Mutating a nanobody against a Brevibacillus repair endonuclease

The surface this nanobody covers is a largely hydrophobic patch where strands of the target meet a helix, bordered by loops bearing polar and charged side chains. The target is a nucleotide excision repair endonuclease from Brevibacillus, or possibly one domain of it.

Target sequence: MINITVPDYQEIIIYRDIKSLRVIPRHRGGIYALFDKHDQLLWGGKSGNLRRRVRSHTTGKNKDTMAWHKEVSQIQIIYVEDAVDRAIYEAYMIGRSNPRPRYNVDLNLE

Starting nanobody: QVQLVESGGGLVQVGGSLRLSCVVSGSTFNTNTMGWYRQAPGKRREMVADINSIFFANYAGSVKGRFTISRDNAKKTSYLQMNNVKPEDTGVYYCRLKSRDVYWGQGTQVTVSS

In silico complex, binder last:
């Protein structure tokens, strides 16, 4: 089992009951994880624009989450500037999860 | 009430291995960052390793390549695998849970004998 080390990683935790996404800087890329109120992982993803992506997941505007966006209770982010690294780290996060994220099983594994 | 209980400390020979465990109760686990810190006599407590909710780990330079942090979310447990131990690894090892707040265990002694 492989643990990936990300030098100088920056982690942000956002609780949905806190109404501001302004803690996420504009124009920053990285990976993110969406958790429900029982701390179960719902979704792992990547984006070149984390603030926009997280807003779309929490407001029902994202096709991948529109059916379950209200389950999202906590969001965690790691900033990753390089786009190739984002893809690697997203796959690592998803692959290391047990159980796998509830909603994104079909999109990236086969 | 959040409790962190460390175990697995003890005496280990230089070059040997030891595995520390930290069991968490009274808190959610999957969304926190688990860490291991240590304190040698007369020194400040220093970070050894941490592992976040999405399994990214970070290590102090002095232990990189020798120690491995891991977590088992089903058991609410964090592990520190210590390999190729050195005399400077001697100290009290503390489990740390970071959520909205920071919580510490009471510590477990690791003593590396030559």
């Amino acid at each position: 089992m492989i643990n990936i080390t990300v030098p100088d990683y920056q982690e942000i935790i956002i609780y949905r009951d806190i109404k501001s996404l302004r803690v996420i800087p504009r124009h920053r890329g990285g990976i993110y994880a969406l958790f429900d109120k029982h701390d179960q992982l719902l979704w792992g993803g990547k984006s070149g624009n984390l603030r926009r992506r997280v807003r779309s997941h929490t407001t029902g505007k994202n096709k991948d989450t529109m059916a379950w966006h209200k389950e999202v209770s906590q969001i965690q982010i790691i900033y990753v500037e390089d786009a190739v690294d984002r893809a690697i780290y997203e796959a690592y996060m998803i692959g290391r999860s047990n159980p796998r994220p509830r909603y994104n099983v079909d999109l990236n594994l086969e | 009430q959040v409790q962190l209980v460390e175990s697995g400390g003890g005496l280990v020979q230089v070059g040997g291995s030891l595995r520390l465990s930290c069991v968490v109760s009274g808190s959610t686990f999957n969304t926190n960052t688990m860490g291991w810190y240590r304190q040698a006599p007369g020194k400040r407590r220093e970070m050894v390793a941490d592992i976040n909710s999405i399994f990214f780990a970070n290590y102090a330079g002095s232990v990189k390549g020798r120690f491995t942090i891991s977590r088992d979310n089903a058991k609410k447990t964090s592990y520190l695998q210590m390999n190729n131990v050195k005399p400077e690894d001697t100290g009290v090892y503390y489990c740390r849970l970071k959520s909205r707040d920071v919580y510490w265990g009471q510590g477990t002694q690791v003593t590396v004998s030559s």

All structures and effects described here are computed, and none has been confirmed by experiment. Residues are numbered sequentially along each chain, without an antibody numbering scheme.

At the start, the binder's CDR2 loop lays Ile54, Phe55 and Phe56 across the patch, while its Ser53 hydrogen-bonds to target Gln76. CDR1 lies against target Phe35, Asp39 and Gln74, and Arg100 in CDR3 forms a salt bridge with target Asp17. Each mutant is made from the best design so far, the incumbent, and compared with it. The starting nanobody holds that role first.

The mutant carrying Phe56Trp, Ser99Glu and Arg100Lys is predicted to underperform the incumbent by a wide margin. No reliable binding pose emerges. In the incumbent, Phe56 nestles among target Val6, Ile31, Ile78, Tyr89 and Tyr92. Tryptophan may be too bulky there, although the CDR3 mutations, which put an acid beside the salt-bridging position, could also be responsible.

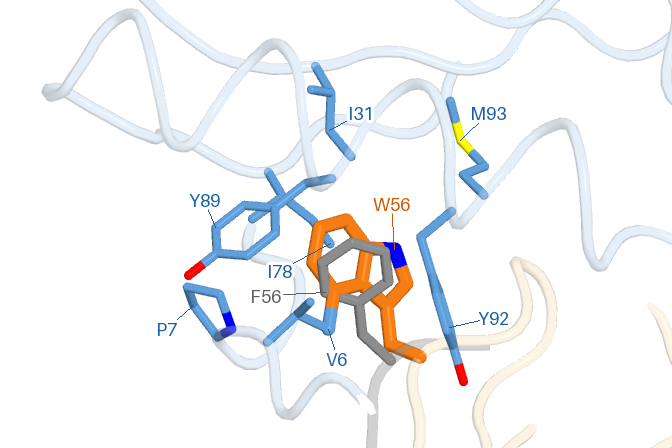
Phe56Trp among target Val6, Ile31, Ile78, Tyr89 and Tyr92, with the old side chain gray, the new one orange and target residues blue. Only one of the repeated predictions is pictured each time, with dashes for its possible hydrogen bonds; only those that persist from model to model count as bonds in the text.

Adding Thr28Tyr, Ala57Met and Arg100Tyr to the binder is expected to make binding weaker. The pose shifts, and Met57 rests on target Asn3 and pairs its backbone with Val6, where Ala57 paired with Ile4. Tyr28 loses threonine's contact with target Asp39, and Tyr100 gives up the salt bridge. These losses plausibly outweigh the new contacts.

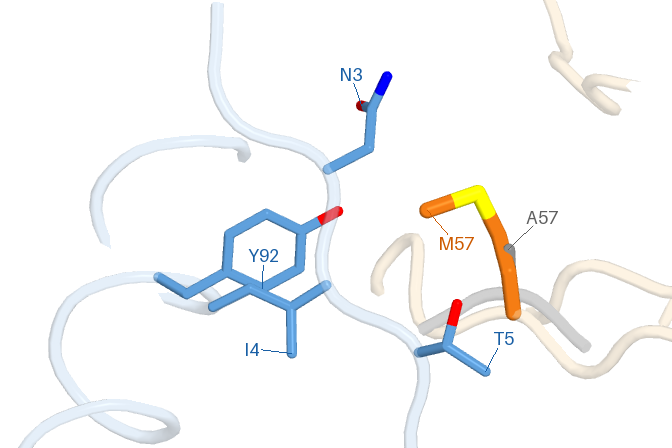
Ala57Met beside target Asn3, Ile4, Thr5 and Tyr92.

Together, Ile54Tyr, Ala57Arg and Arg100Trp greatly weaken predicted binding. The complex cannot be modelled with confidence. Ile54 normally touches target Ile31, Ile78 and Met93, nonpolar surroundings that may not accommodate a tyrosine hydroxyl. But the mutant also adds a charge to CDR2 and removes one from CDR3, so the cause is unresolved.

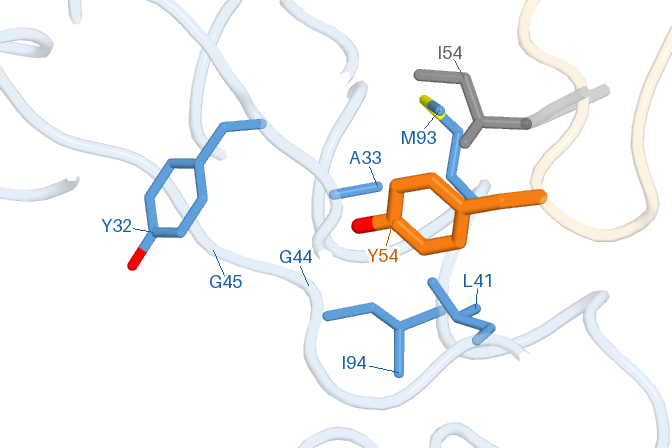
Ile54Tyr near target Tyr32, Ala33, Met93 and Ile94.

If Phe29Tyr, Asn52Ser and Ile54Ser are made, modelled binding is much poorer. No dependable pose remains. Binder Phe29 contributes a backbone hydrogen bond and Asn52 only grazes the target, so suspicion falls mainly on Ser54, which offers little nonpolar surface to the patch that isoleucine covers.

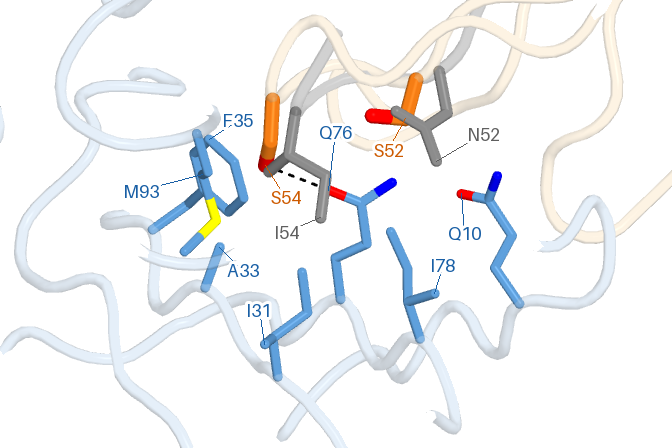
Ile54Ser and Asn52Ser near target Gln10, Ile31, Gln76, Ile78 and Met93.

Against the incumbent, the combination of Phe29Tyr, Ser53Thr and Tyr59Phe is predicted to fall far short. These mild-looking mutations leave the binder without a settled pose. Threonine could in principle keep Ser53's hydrogen bond to target Gln76, and binder Tyr59 scarcely reaches the target, so the contacts offer no clear explanation.

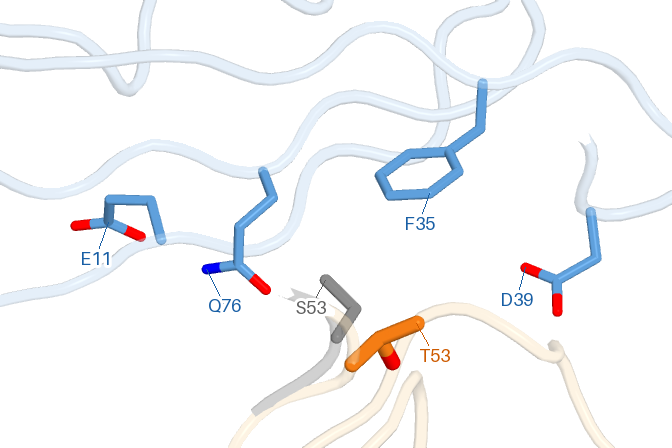
Ser53Thr beside target Glu11, Phe35, Asp39 and Gln76.

Introducing Phe56Ser alone is expected to make binding much weaker. The model no longer places the binder reliably, and this time one mutation is responsible. Serine presumably leaves empty the hydrophobic hollow that the ring fills between target Val6, Ile31, Ile78 and the helix tyrosines.

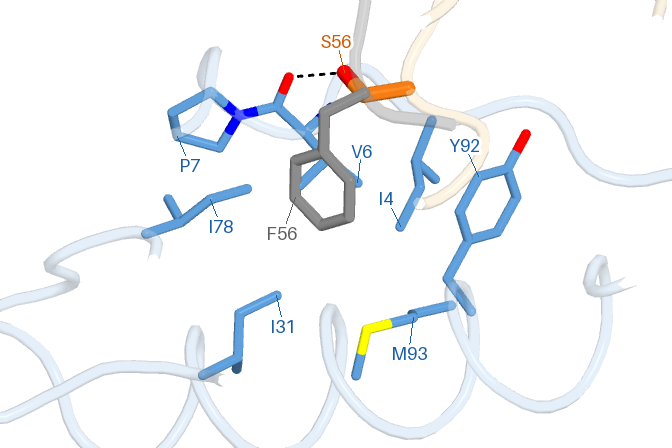
Phe56Ser facing target Val6, Ile31, Ile78, Tyr92 and Met93.

Thr28Met, Asn30Gly and Ile54Phe in the binder strengthen predicted binding. Phe54 keeps isoleucine's partners and also reaches target Tyr32, Ala33, Gln76 and Ile77, suggesting that the ring fills space previously left open. Met28 touches target His38 as well as Asp39, while Gly30 surrenders asparagine's hydrogen bonds to Asp39. In the framework, Ala74 gains a backbone hydrogen bond with target Asn98. All three mutations pass into the new incumbent.

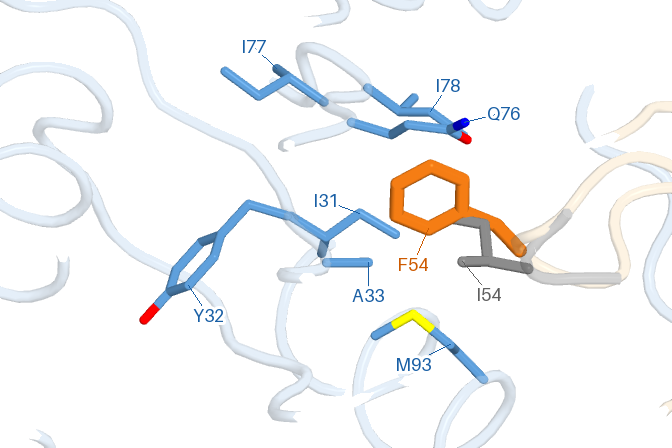
Ile54Phe against target Ile31, Tyr32, Ala33, Gln76, Ile77, Ile78 and Met93.

If the reversion Phe54Ile is made, binding is predicted to be far poorer. With Met28 and Gly30 still present, isoleucine no longer supports a credible pose. Reverting one member of a set tests its role: the incumbent depends on Phe54, probably for its broader packing, though what the other two add remains unknown.

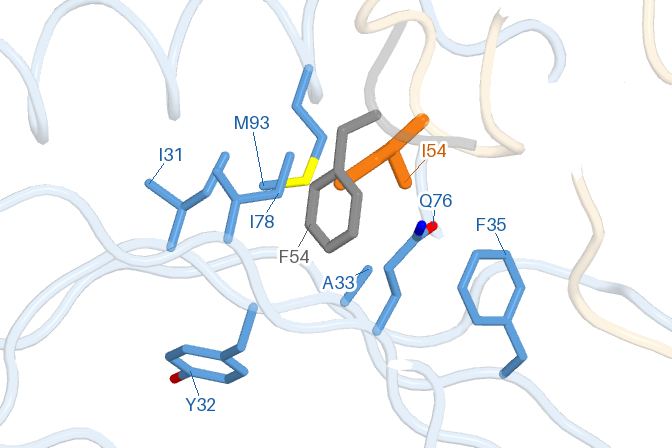
Phe54Ile near target Ile31, Ala33, Gln76, Ile78 and Met93.

The Phe56Met mutant is computed to trail the incumbent by a long way. Its placement on the target becomes uncertain. Methionine is hydrophobic and similar in size, so the hollow beside target Tyr89 and Tyr92 seems to favor a flat, rigid ring over a flexible chain.

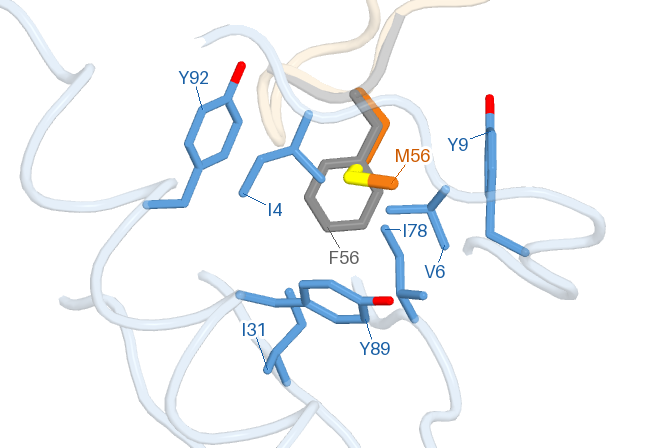
Phe56Met laid onto the earlier design's pose, with target Val6, Tyr9, Ile31, Ile78, Tyr89 and Tyr92.

Adding Phe54Arg, Phe55Tyr and Ala57Leu is expected to make binding much weaker. No convincing complex forms. Arginine brings a charge to the mostly nonpolar site of Phe54, which is a likely penalty. That leaves Tyr55, replacing a ring that lies on target Tyr92, Arg96 and Ser97, and the peripheral Leu57 impossible to judge separately.

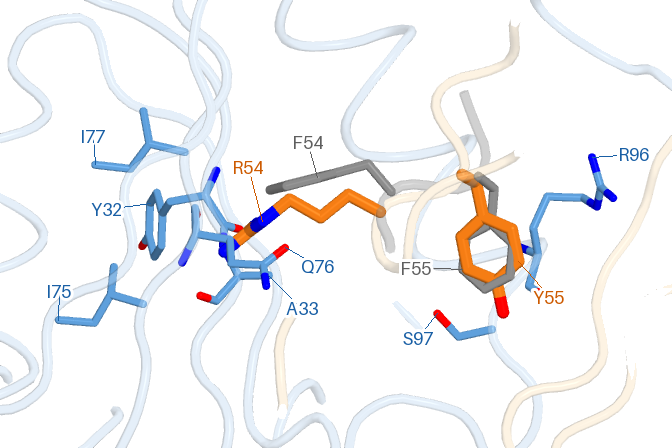
Phe54Arg and Phe55Tyr laid onto the earlier design's pose, near target Tyr32, Ala33, Gln76, Arg96 and Ser97.

Phe54Asn by itself sharply weakens modelled binding. The pose again becomes unreliable. A short polar amide probably cannot replace the ring's packing against target Ile31, Ile78 and Met93, and burying it would cost hydrogen bonds to water.

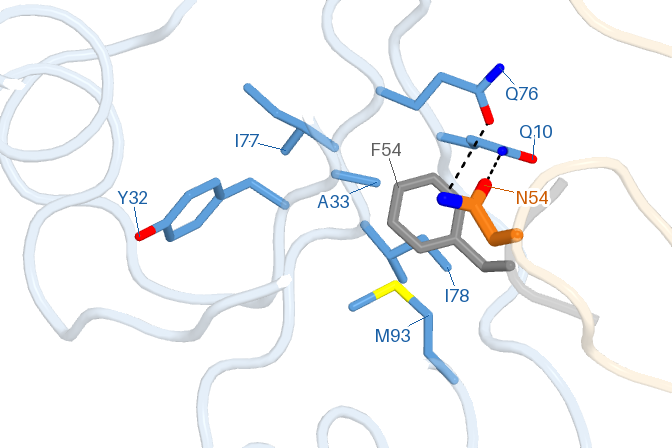
Phe54Asn near target Tyr32, Ala33, Gln76, Ile78 and Met93.

With Ser53Met, Phe56Trp and Asn58Leu, predicted binding is much poorer. The binder finds no well-defined position. Met53 and Leu58 lack the polar groups that bond to target Gln76 and Tyr9, respectively. Trp56 has now appeared in two unfavorable mutants, which suggests a size limit without isolating one.

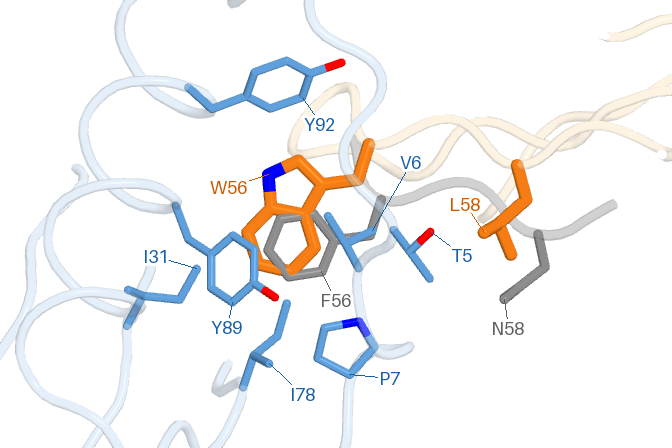
Phe56Trp and Asn58Leu near target Val6, Pro7, Ile31, Tyr89 and Tyr92.

The Asn58Tyr mutant is predicted to outperform the incumbent. Where asparagine hydrogen-bonds to target Tyr9, tyrosine lies against Val6 and Tyr9 and bonds to the backbone of Pro7. A ring tipped with a hydroxyl appears well suited to this loop, which exposes both nonpolar surface and backbone. Binder Phe54 also gains target Ile12, and Phe56 trades Tyr9 for Pro7, although binder Arg100 now sits near the like-charged target Arg16. Tyr58 is carried forward.

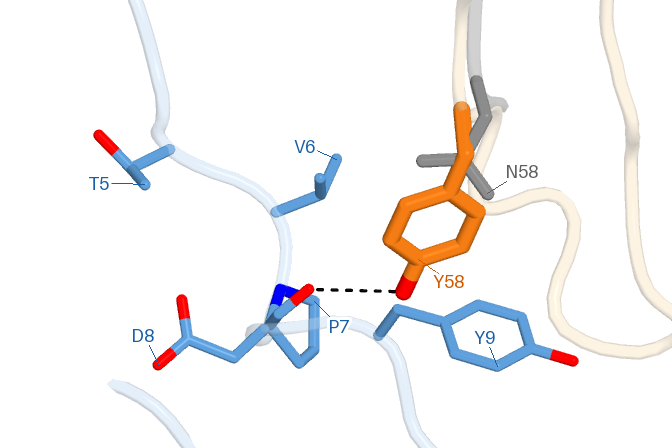
Asn58Tyr along target Thr5, Val6, Pro7, Asp8 and Tyr9.

Adding Phe29Met, Ser53Gly and Phe56Leu is expected to make binding far weaker. No trustworthy pose is found. Glycine removes the hydroxyl that bonds to target Gln76, and leucine puts a smaller, branched group in the hollow that Phe56 fills. Either could matter more than the change at binder position 29, which only brushes the target.

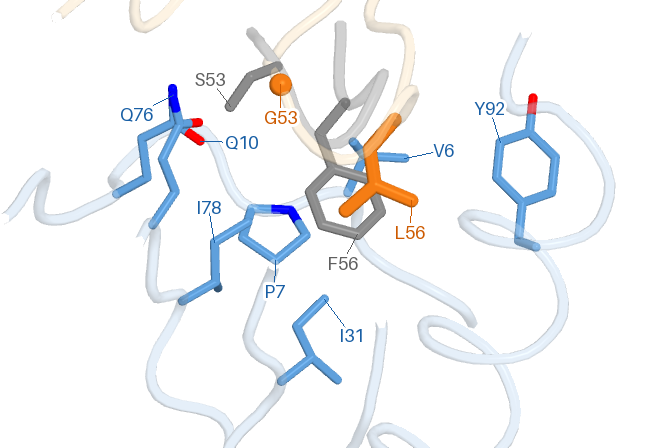
Phe56Leu and Ser53Gly near target Val6, Pro7, Ile31, Gln76, Ile78 and Tyr92.

Ser53Glu in the binder greatly weakens computed binding. Glutamate still hydrogen-bonds to target Gln76, but the pose shifts. Binder Met28 leaves target His38 and Asp39, and binder Thr31 exchanges its hydrogen bond to Asp39 for one to Gln74. The longer, charged side chain may force this rearrangement, so keeping a hydrogen bond does not guarantee keeping the fit around it.

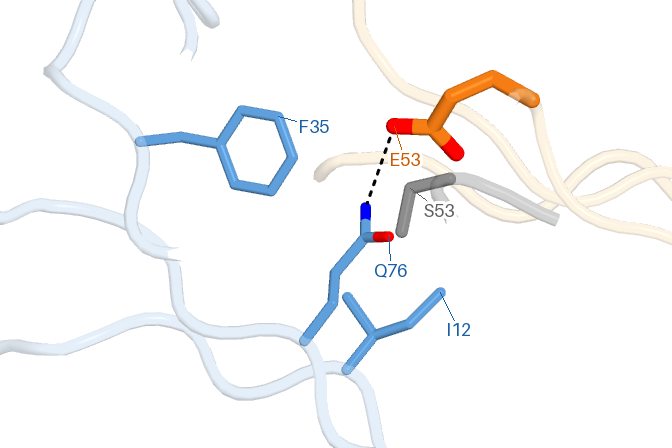
Ser53Glu beside target Ile12, Phe35 and Gln76.

If Asn32Ser, Met34Ile and Arg100Ile are made, binding is predicted to be better. Ile100 stays against target Arg16 without arginine's positive charge, so relief of repulsion is a reasonable inference. Binder positions 32 and 34 make no lasting target contact before or after, but could influence loop shape, and Met28 swaps its packing for a backbone hydrogen bond to target Asp39. The credit cannot be divided, and all three join the incumbent.

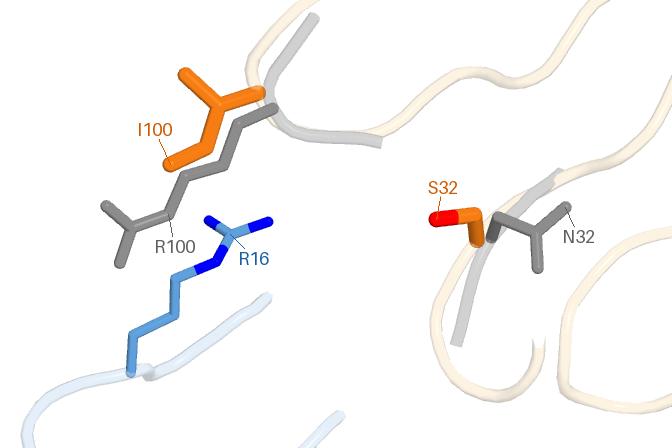
Arg100Ile and Asn32Ser, with target Arg16.

The mutant combining Phe54Leu, Phe55Gly and Ile100Phe is predicted to rank far below the incumbent. It has no reliable pose. Leucine shrinks the side chain in the central patch, and glycine removes the ring resting on target Arg96 and Ser97. Losing both rings probably matters most, though Phe100 may contribute.

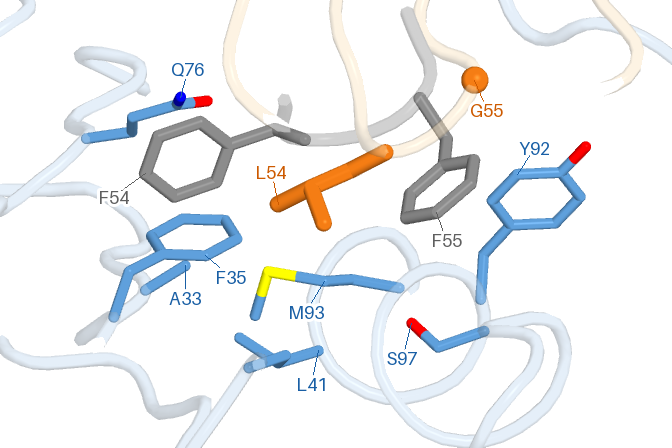
Phe54Leu and Phe55Gly near target Ala33, Phe35, Gln76, Tyr92, Met93 and Ser97.

Adding Thr31Asn, Tyr58Leu and Ser99Trp is expected to make binding much weaker. Binder Asn31 keeps threonine's contacts and adds a hydrogen bond to target Gln74. Leu58, however, loses the hold on target Pro7 and Tyr9, and Trp99 finds no stable partner. Contacts with target Ile12 and Arg16 also disappear. The missing tyrosine is a plausible cause, and the extra hydrogen bond evidently does not compensate for the losses.

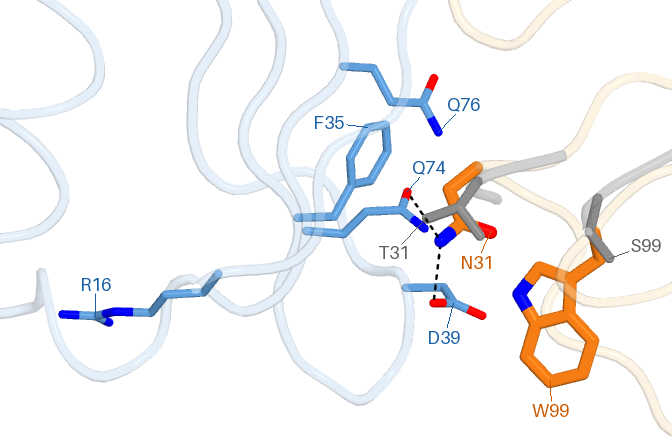
Thr31Asn and Ser99Trp, with target Arg16, Phe35, Asp39, Gln74 and Gln76.

Thr31Arg, Asn52Ile and Tyr58Trp together weaken predicted binding severely. The complex cannot be placed with confidence. Arginine may crowd the space between target Phe35, Asp39 and Gln74, isoleucine alters a contact with target Ile12, and tryptophan lacks tyrosine's hydroxyl for the Pro7 backbone. Any of these could be at fault.

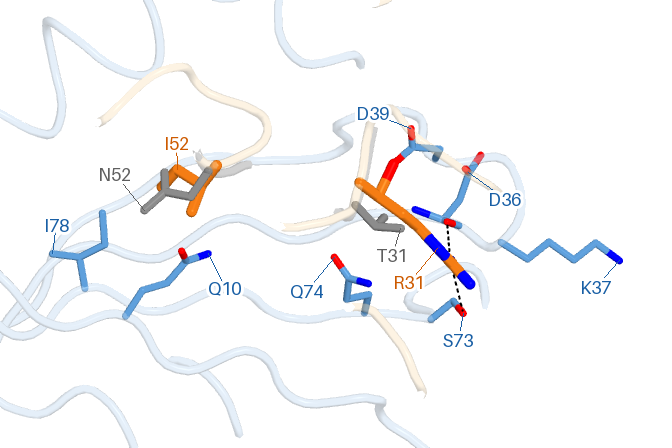
Thr31Arg and Asn52Ile near target Gln10, Asp39, Gln74 and Ile78.

The best design overall therefore carries Thr28Met, Asn30Gly, Asn32Ser, Met34Ile, Ile54Phe, Asn58Tyr and Arg100Ile. It is predicted to bind far better than the starting nanobody, with an interface modelled at moderate confidence.

Final nanobody: QVQLVESGGGLVQVGGSLRLSCVVSGSMFGTSTIGWYRQAPGKRREMVADINSFFFAYYAGSVKGRFTISRDNAKKTSYLQMNNVKPEDTGVYYCRLKSIDVYWGQGTQVTVSS

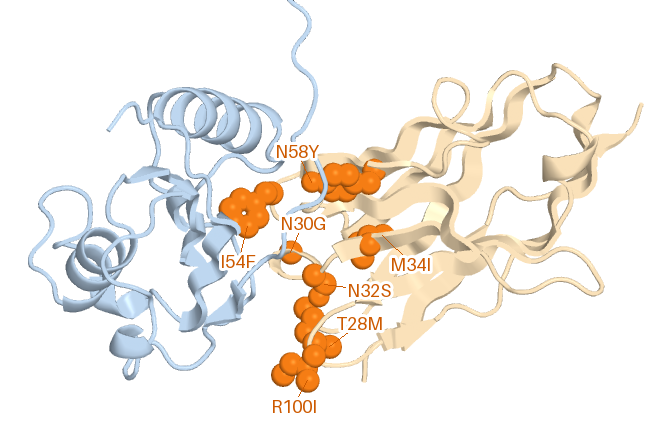
The whole final complex, with the target pale blue, the binder pale orange and side chains that differ from the start as orange spheres.

The predictions favor a binder that anchors CDR2 with aromatic side chains of the proper shape. Single mutations support phenylalanine at position 54, over target Ile31, Ala33, Ile78 and Met93, and at position 56, among target Val6, Ile31, Ile78, Tyr89 and Tyr92. They also support tyrosine at 58, where it can both pack on the target loop and bond to the backbone of Pro7. Phe55 covers target Arg96 and Ser97, though it is never changed alone.

Around this core, the favored design keeps a small serine at 53 for target Gln76, threonine at 31 against target Phe35, Asp39 and Gln74, and framework residues 72 to 74 hydrogen-bonded to target Asn98. An uncharged isoleucine at 100 appears to suit target Arg16, on evidence from a combined mutant only. The predictions argue against polar or aliphatic replacements for the rings at 54 and 56 and against a long acidic side chain at 53. Larger aromatics at 56 and 58 are also best treated with caution, since tryptophan appears there only in mutants predicted to bind much more weakly.